# Reshaping a minibinder against a UspA domain-containing protein

The target was a UspA domain-containing protein from Rhodobacterales.

Target sequence: MFEKITVGFDGSEASEKALRTACNLATTYGSELHISHTPKPETVAFAMGAVAGYHVATTMPSAEEVAEAAQKVLMQARTVAAEAGVAQPISHVGDGEPGRALVGHADEVGSDLIVTGRRGLGNLTAMVLGSTSQSVGHLAKCAHLTVA

Starting minibinder: QRELLLYLPDPNRPDPNDPKGRPRPVARAVRYEDGRIEIEESQLPASMTEEERKKMLEELYKAIQ

Every structure and change in binding described here was computed, not measured.

## The first strand, the helix and nearby loops

The first design swapped binder leucine 4 to isoleucine, leucine 5 to proline and arginine 13 to lysine, and was predicted to bind far worse than the start, which remained the incumbent. Leu4 had rested against target Leu145 and Val147, while Leu5 shared a backbone hydrogen bond with target Thr146. The variant could not be placed reliably, but proline lacks an amide hydrogen and plausibly disrupted this strand pairing.

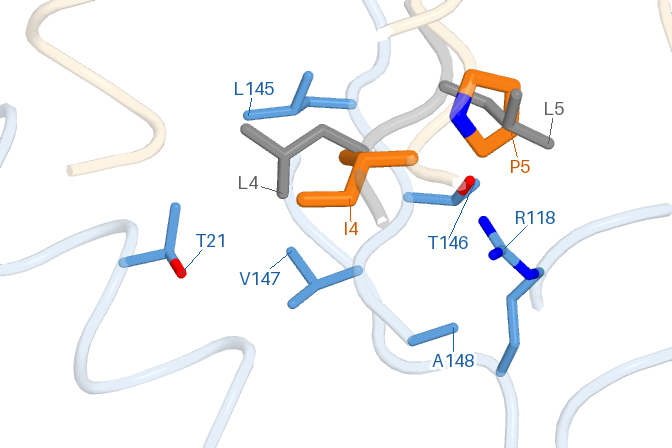
Leucine 5 to proline and leucine 4 to isoleucine on the earlier pose, with old side chains gray, new ones orange, and target residues including Thr146 and Val147 blue. Here and below, any dashes link polar atoms that lie close in one sampled model; the text counts only contacts that most of the models share.

With arginine 22 to methionine, leucine 60 to phenylalanine and alanine 63 to serine, the next design was modelled as weaker than the incumbent. Met22 and Phe60 firmed up marginal contacts with target Gln134 and Leu145, respectively, and Ser63 still met target Leu25. These contacts did not explain the decline.

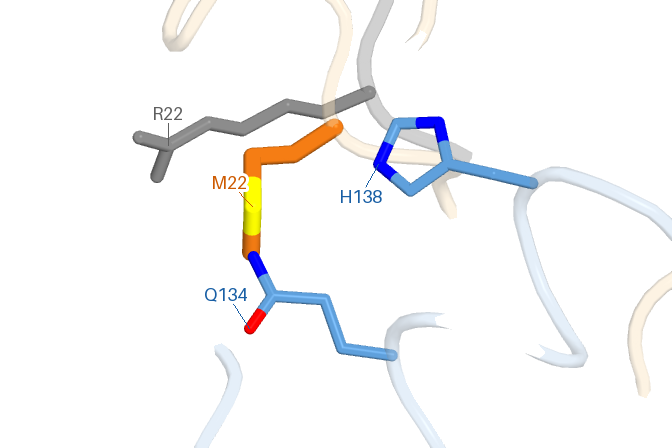
Arginine 22 to methionine, beside target Gln134 and His138.

Swapping only alanine 63 to histidine severely undermined the predicted interaction. This helix alanine had sat against target Leu25, and no credible complex emerged with histidine, suggesting too little room for a ring.

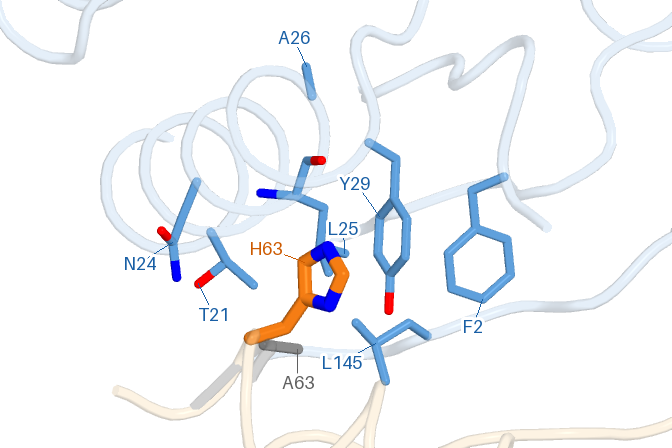
Alanine 63 to histidine on the earlier pose, near target Asn24 and Leu25.

Together, glutamate 3 to valine, leucine 6 to phenylalanine and alanine 63 to asparagine made the modelled binder far less sticky. Glu3 had formed a salt bridge with target Arg118, and Leu6 had touched target Leu145. Valine cannot supply that charge, though without a dependable structure no swap could be singled out.

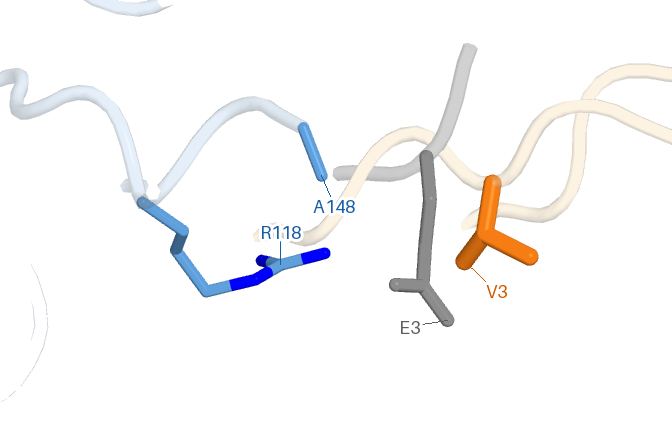
Glutamate 3 to valine on the earlier pose, with target Arg118 and Ala148.

The design carrying tyrosine 7 to leucine, arginine 22 to histidine and proline 23 to phenylalanine, set against the incumbent, was a much weaker binder in prediction. Tyr7 had lain along target His144 and Thr146, and Pro23 against target Gly137 and His138. Removing one aromatic ring or crowding in another may explain why no clear binding mode appeared.

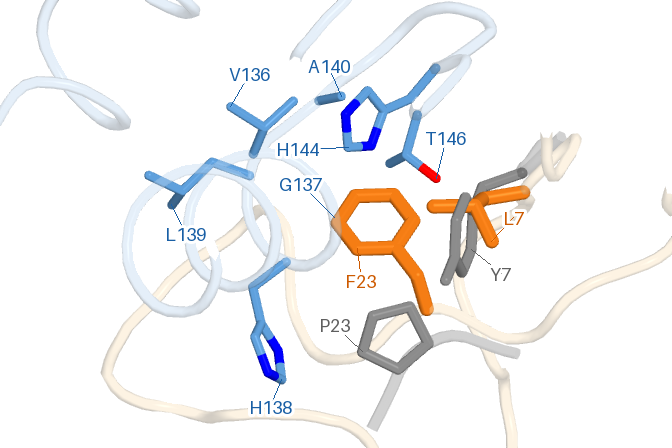
Tyrosine 7 to leucine and proline 23 to phenylalanine on the earlier pose, near target His138 and His144.

When introduced together, proline 9 to lysine, lysine 55 to glutamate and glutamate 59 to aspartate greatly impaired predicted binding. Pro9 had contacted target Lys141 and Cys142, Lys55 target Met1, and Glu59 target Phe2 and Tyr29. With strand and helix both altered and the new placement uncertain, the cause stayed open.

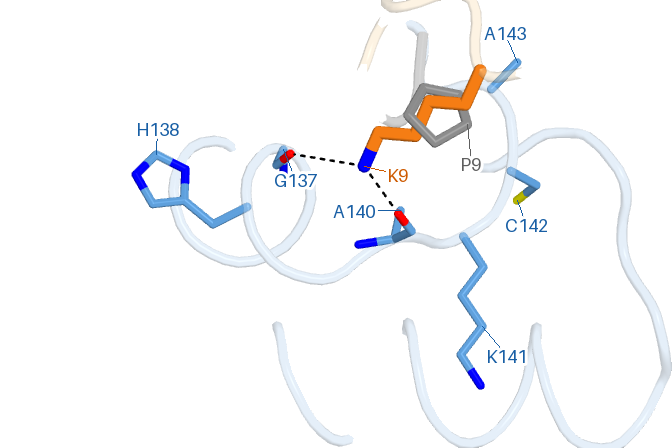
Proline 9 to lysine, beside target Lys141 and Cys142.

The glutamate 59 to tryptophan design was predicted to bind better, and became the incumbent. Where glutamate had reached target Phe2 and Tyr29, tryptophan also covered Met1, Leu25, Leu113 and Leu145. Its broad indole ring probably suited this hydrophobic patch better than a carboxylate did. Elsewhere, binder Arg13 gained a hydrogen bond to the backbone of target Ala140.

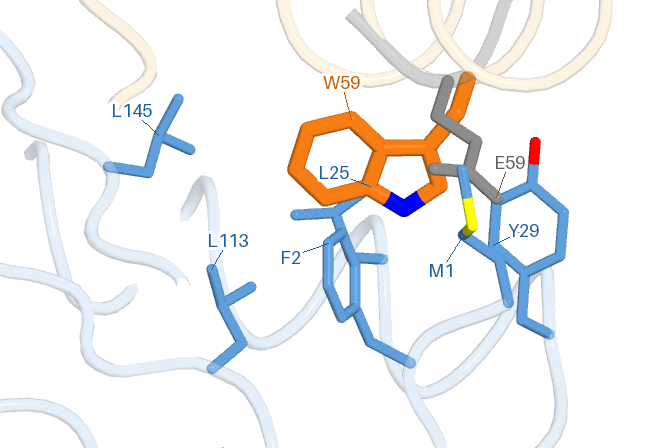
Glutamate 59 to tryptophan, among target Met1, Phe2, Leu25, Tyr29, Leu113 and Leu145.

## The end of the first strand and the helix face

Against this incumbent, the design with leucine 8 to glutamate, proline 23 to arginine and lysine 55 to histidine was computed to be far weaker. The original residues had touched target Ala143, Gly137 and Met1, respectively. No trustworthy arrangement emerged, perhaps because the new charges faced small, uncharged neighbours.

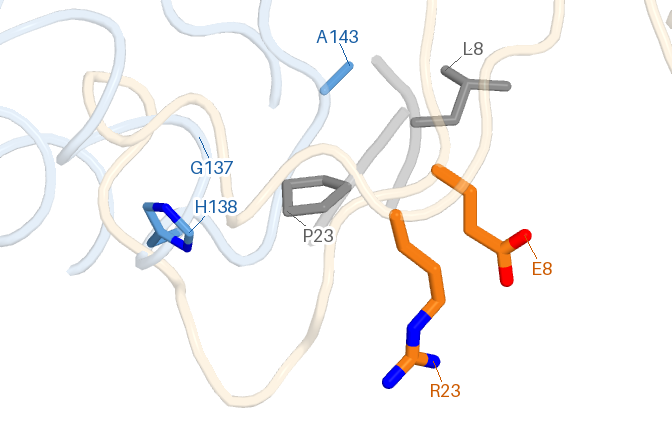
Leucine 8 to glutamate and proline 23 to arginine on the earlier pose, near target Gly137 and Ala143.

Proline 9 to lysine, now alone, badly undermined the modelled interaction. Proline had nestled against target Lys141 and Cys142, whereas the variant had no well-defined placement. Losing the compact, rigid ring could have been responsible, possibly compounded by repulsion from target Lys141.

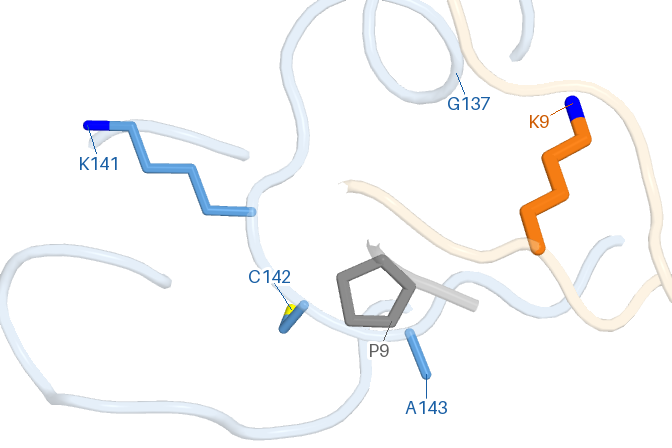
Proline 9 to lysine on the earlier pose, with target Lys141, Cys142 and Ala143.

Leucine 60 to tyrosine rendered the binder less sticky in prediction. Tyrosine leaned on target Leu145, which leucine had only grazed, but binder Arg13 lost its bond to target Ala140 and binder Arg22 its packing against target His138. As with the earlier phenylalanine, more local contact accompanied a poorer design, so an aromatic ring here may have shifted the overall fit.

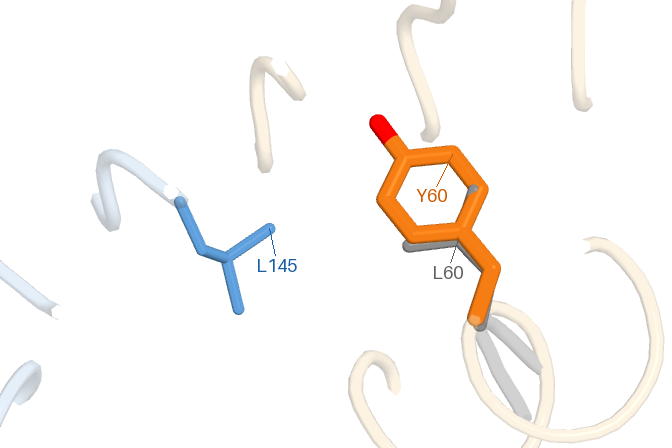
Leucine 60 to tyrosine, beside target Leu145.

The design combining proline 14 to glutamate, aspartate 18 to tyrosine and methionine 56 to leucine was a stronger predicted binder than the incumbent, and replaced it. Neither loop position, 14 or 18, held a steady target contact before or after, while Leu56 newly brushed target Met1 and Phe2. Binder Arg28 gained contact with target Leu124, and binder Arg13 lost its hydrogen bond. These small shifts did not clearly account for the gain.

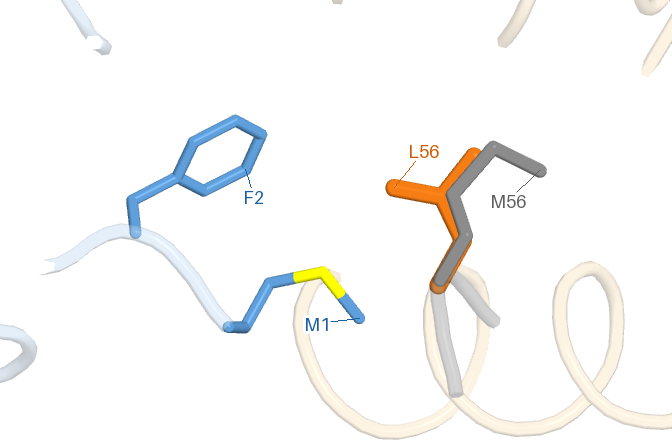
Methionine 56 to leucine, near target Met1 and Phe2.

## The strands and the rim

Introducing serine 42 to methionine had essentially no effect on predicted binding, and the swap was not kept. Serine had skimmed target Leu124, whereas methionine found no lasting partner. Binder Arg28 also lost its packing on that leucine, suggesting that this contact mattered little.

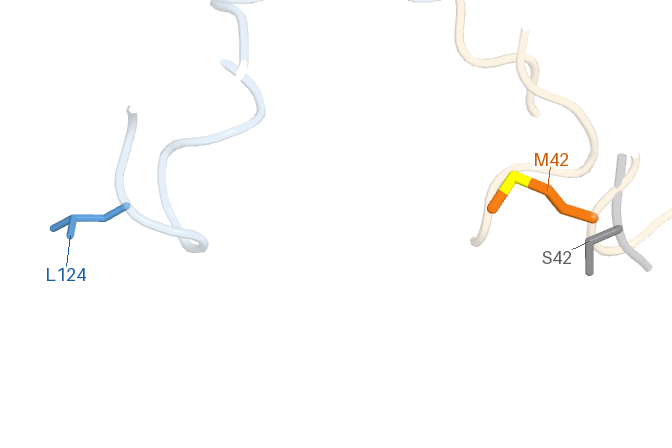
Serine 42 to methionine, with target Leu124.

The design with leucine 4 to proline, leucine 5 to proline and tyrosine 7 to phenylalanine was expected to bind far worse. Leu4 had touched target Val147, while Leu5 and Tyr7 had paired with the backbone of target Thr146 and His144. Consecutive prolines probably deformed the strand, and no convincing complex was found.

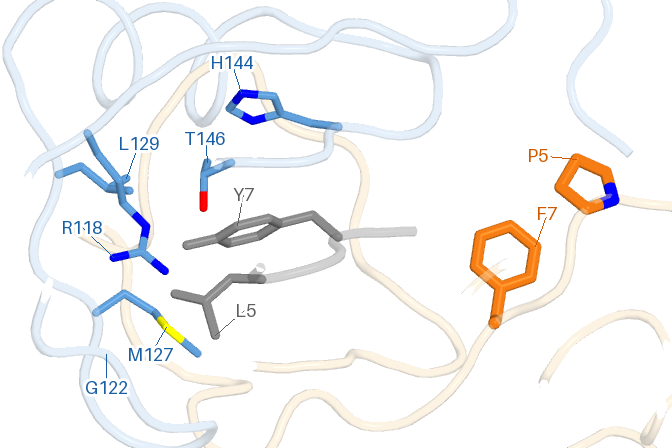
Leucine 5 to proline and tyrosine 7 to phenylalanine on the earlier pose, near target Arg118, His144 and Thr146.

Relative to the incumbent, leucine 6 to methionine, tyrosine 7 to serine and alanine 27 to proline gave a much weaker modelled binder. Leu6 had met target Leu145, and Tyr7 had covered target Met127, His144 and Thr146. The new geometry was uncertain, but serine offers little packing surface, and proline may have distorted the binder's second strand.

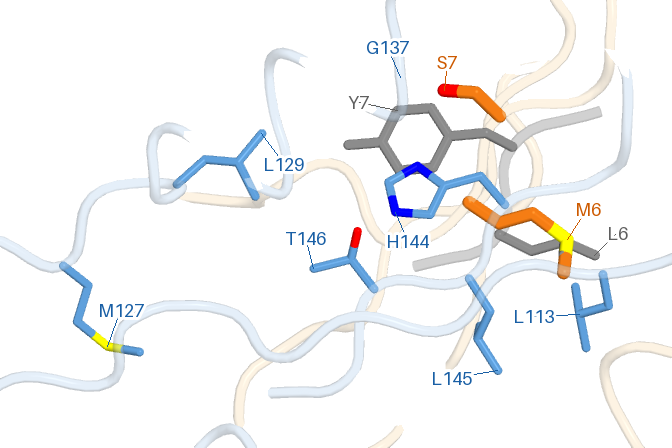
Tyrosine 7 to serine and leucine 6 to methionine, near target Met127, His144 and Leu145.

After arginine 2 to methionine, proline 25 to alanine and lysine 55 to glutamate, the computed interaction was largely undisturbed, and the incumbent stayed. Met2, like arginine, only grazed target Thr21, Val147 and Ala148. Ala25 gave up a faint contact with target Leu124, while Glu55 settled against target Met1. Its tolerance here hinted that Glu55 was not the main problem when it accompanied Lys9.

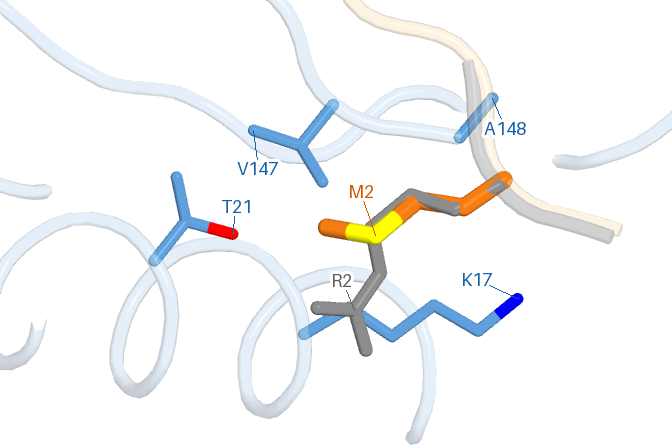
Arginine 2 to methionine, near target Lys17, Thr21, Val147 and Ala148.

## The helix and the outlying positions

Proline 9 to leucine, arginine 22 to asparagine and tryptophan 59 to histidine left the binder far less sticky in prediction. Pro9 had touched target Cys142, Arg22 had hydrogen-bonded to target His138, and Trp59 had spanned the hydrophobic patch. A smaller, more polar histidine would probably cover that patch poorly, but any of these swaps could have cost the design its defined placement.

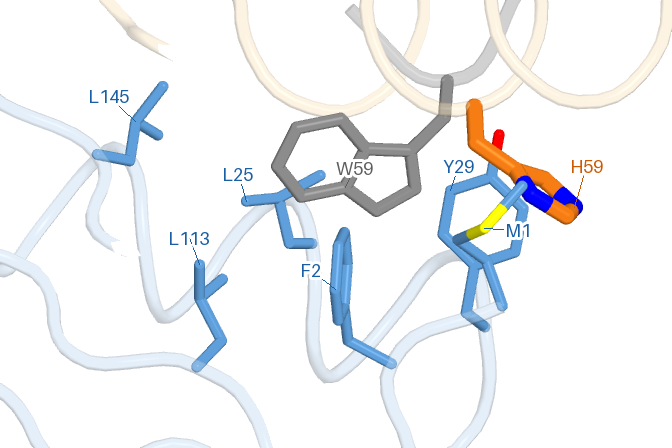
Tryptophan 59 to histidine on the earlier pose, among target Phe2, Leu25, Tyr29 and Leu113.

The arginine 2 to asparagine design was predicted to be about equivalent to the incumbent, which was retained. Arginine's glancing contacts shrank to a light touch on target Ala148, while the backbone of binder Gly21 gained a hydrogen bond to target His138. The side chain at position 2 appeared to contribute little.

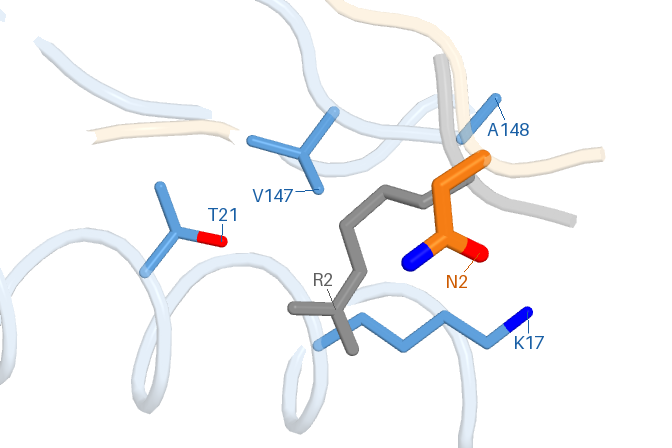
Arginine 2 to asparagine, near target Thr21, Val147 and Ala148.

On its own, leucine 56 to glutamate sharply impaired computed binding. Leucine had merely brushed target Met1 and Phe2, and glutamate held no stable contact. Despite some gains elsewhere, binder Trp59 lost its packing on target Leu113, as did binder Tyr7 on target His144. A charge beside the hydrophobic patch may have unsettled the wider interface.

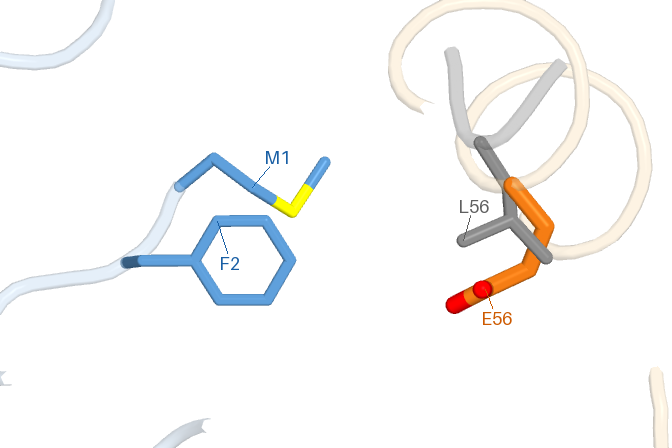
Leucine 56 to glutamate, beside target Met1 and Phe2.

The design with arginine 2 to methionine, proline 25 to leucine and serine 42 to isoleucine was predicted to bind better, and became the incumbent. Met2 remained peripheral, and Leu25 and Ile42 lost their predecessors' slight contact with target Leu124. Binder Tyr18, however, now hydrogen-bonded to the backbone of target His138 and lay against target Ala140 and Lys141. The swaps may have helped indirectly by repositioning its loop, though none could be credited alone.

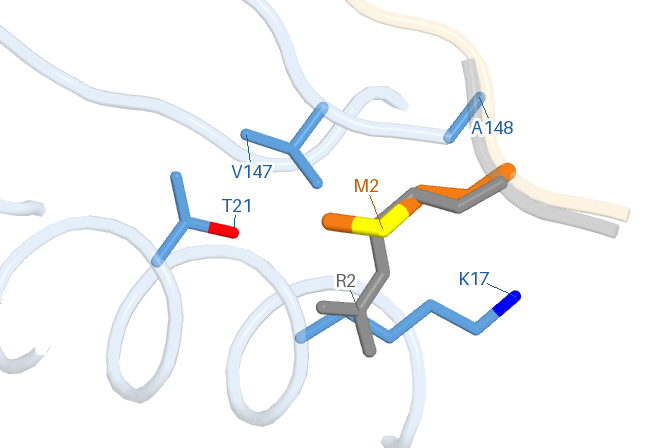
Arginine 2 to methionine, with target Lys17, Thr21, Val147 and Ala148.

## The whole interface

That last design was the best overall, with far better predicted binding than the start and a confidently modelled interface. Its accumulated swaps gave it Met2, Glu14, Tyr18, Leu25, Ile42, Leu56 and Trp59.

Final minibinder: QMELLLYLPDPNREDPNYPKGRPRLVARAVRYEDGRIEIEEIQLPASMTEEERKKLLEWLYKAIQ

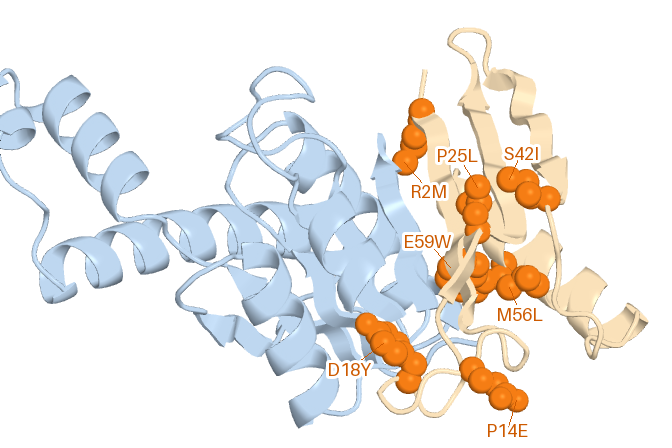
The final complex, with the target pale blue, the binder pale orange and side chains that differ from the start as orange spheres.

The predictions favored a binder strand paired with the backbone of target His144, Thr146 and Ala148. That strand carried an acidic Glu3 facing target Arg118, leucines at 4 to 6, an aromatic Tyr7 and a compact Pro9. On the binder's helix, they favored a large aromatic Trp59 for the patch around target Phe2, Leu25 and Tyr29, a nonpolar residue at 56 and a small one at 63, with the backbone of binder Lys62 bonding to target Asn24. Binder Tyr18 added a loop contact, while positions 2, 25 and 42 tolerated change.

The predictions argued against lysine at binder position 9, glutamate at 56, tyrosine at 60 and histidine at 63, each tested alone. Combined swaps also suggested avoiding prolines within the pairing strand and keeping the ring at position 7.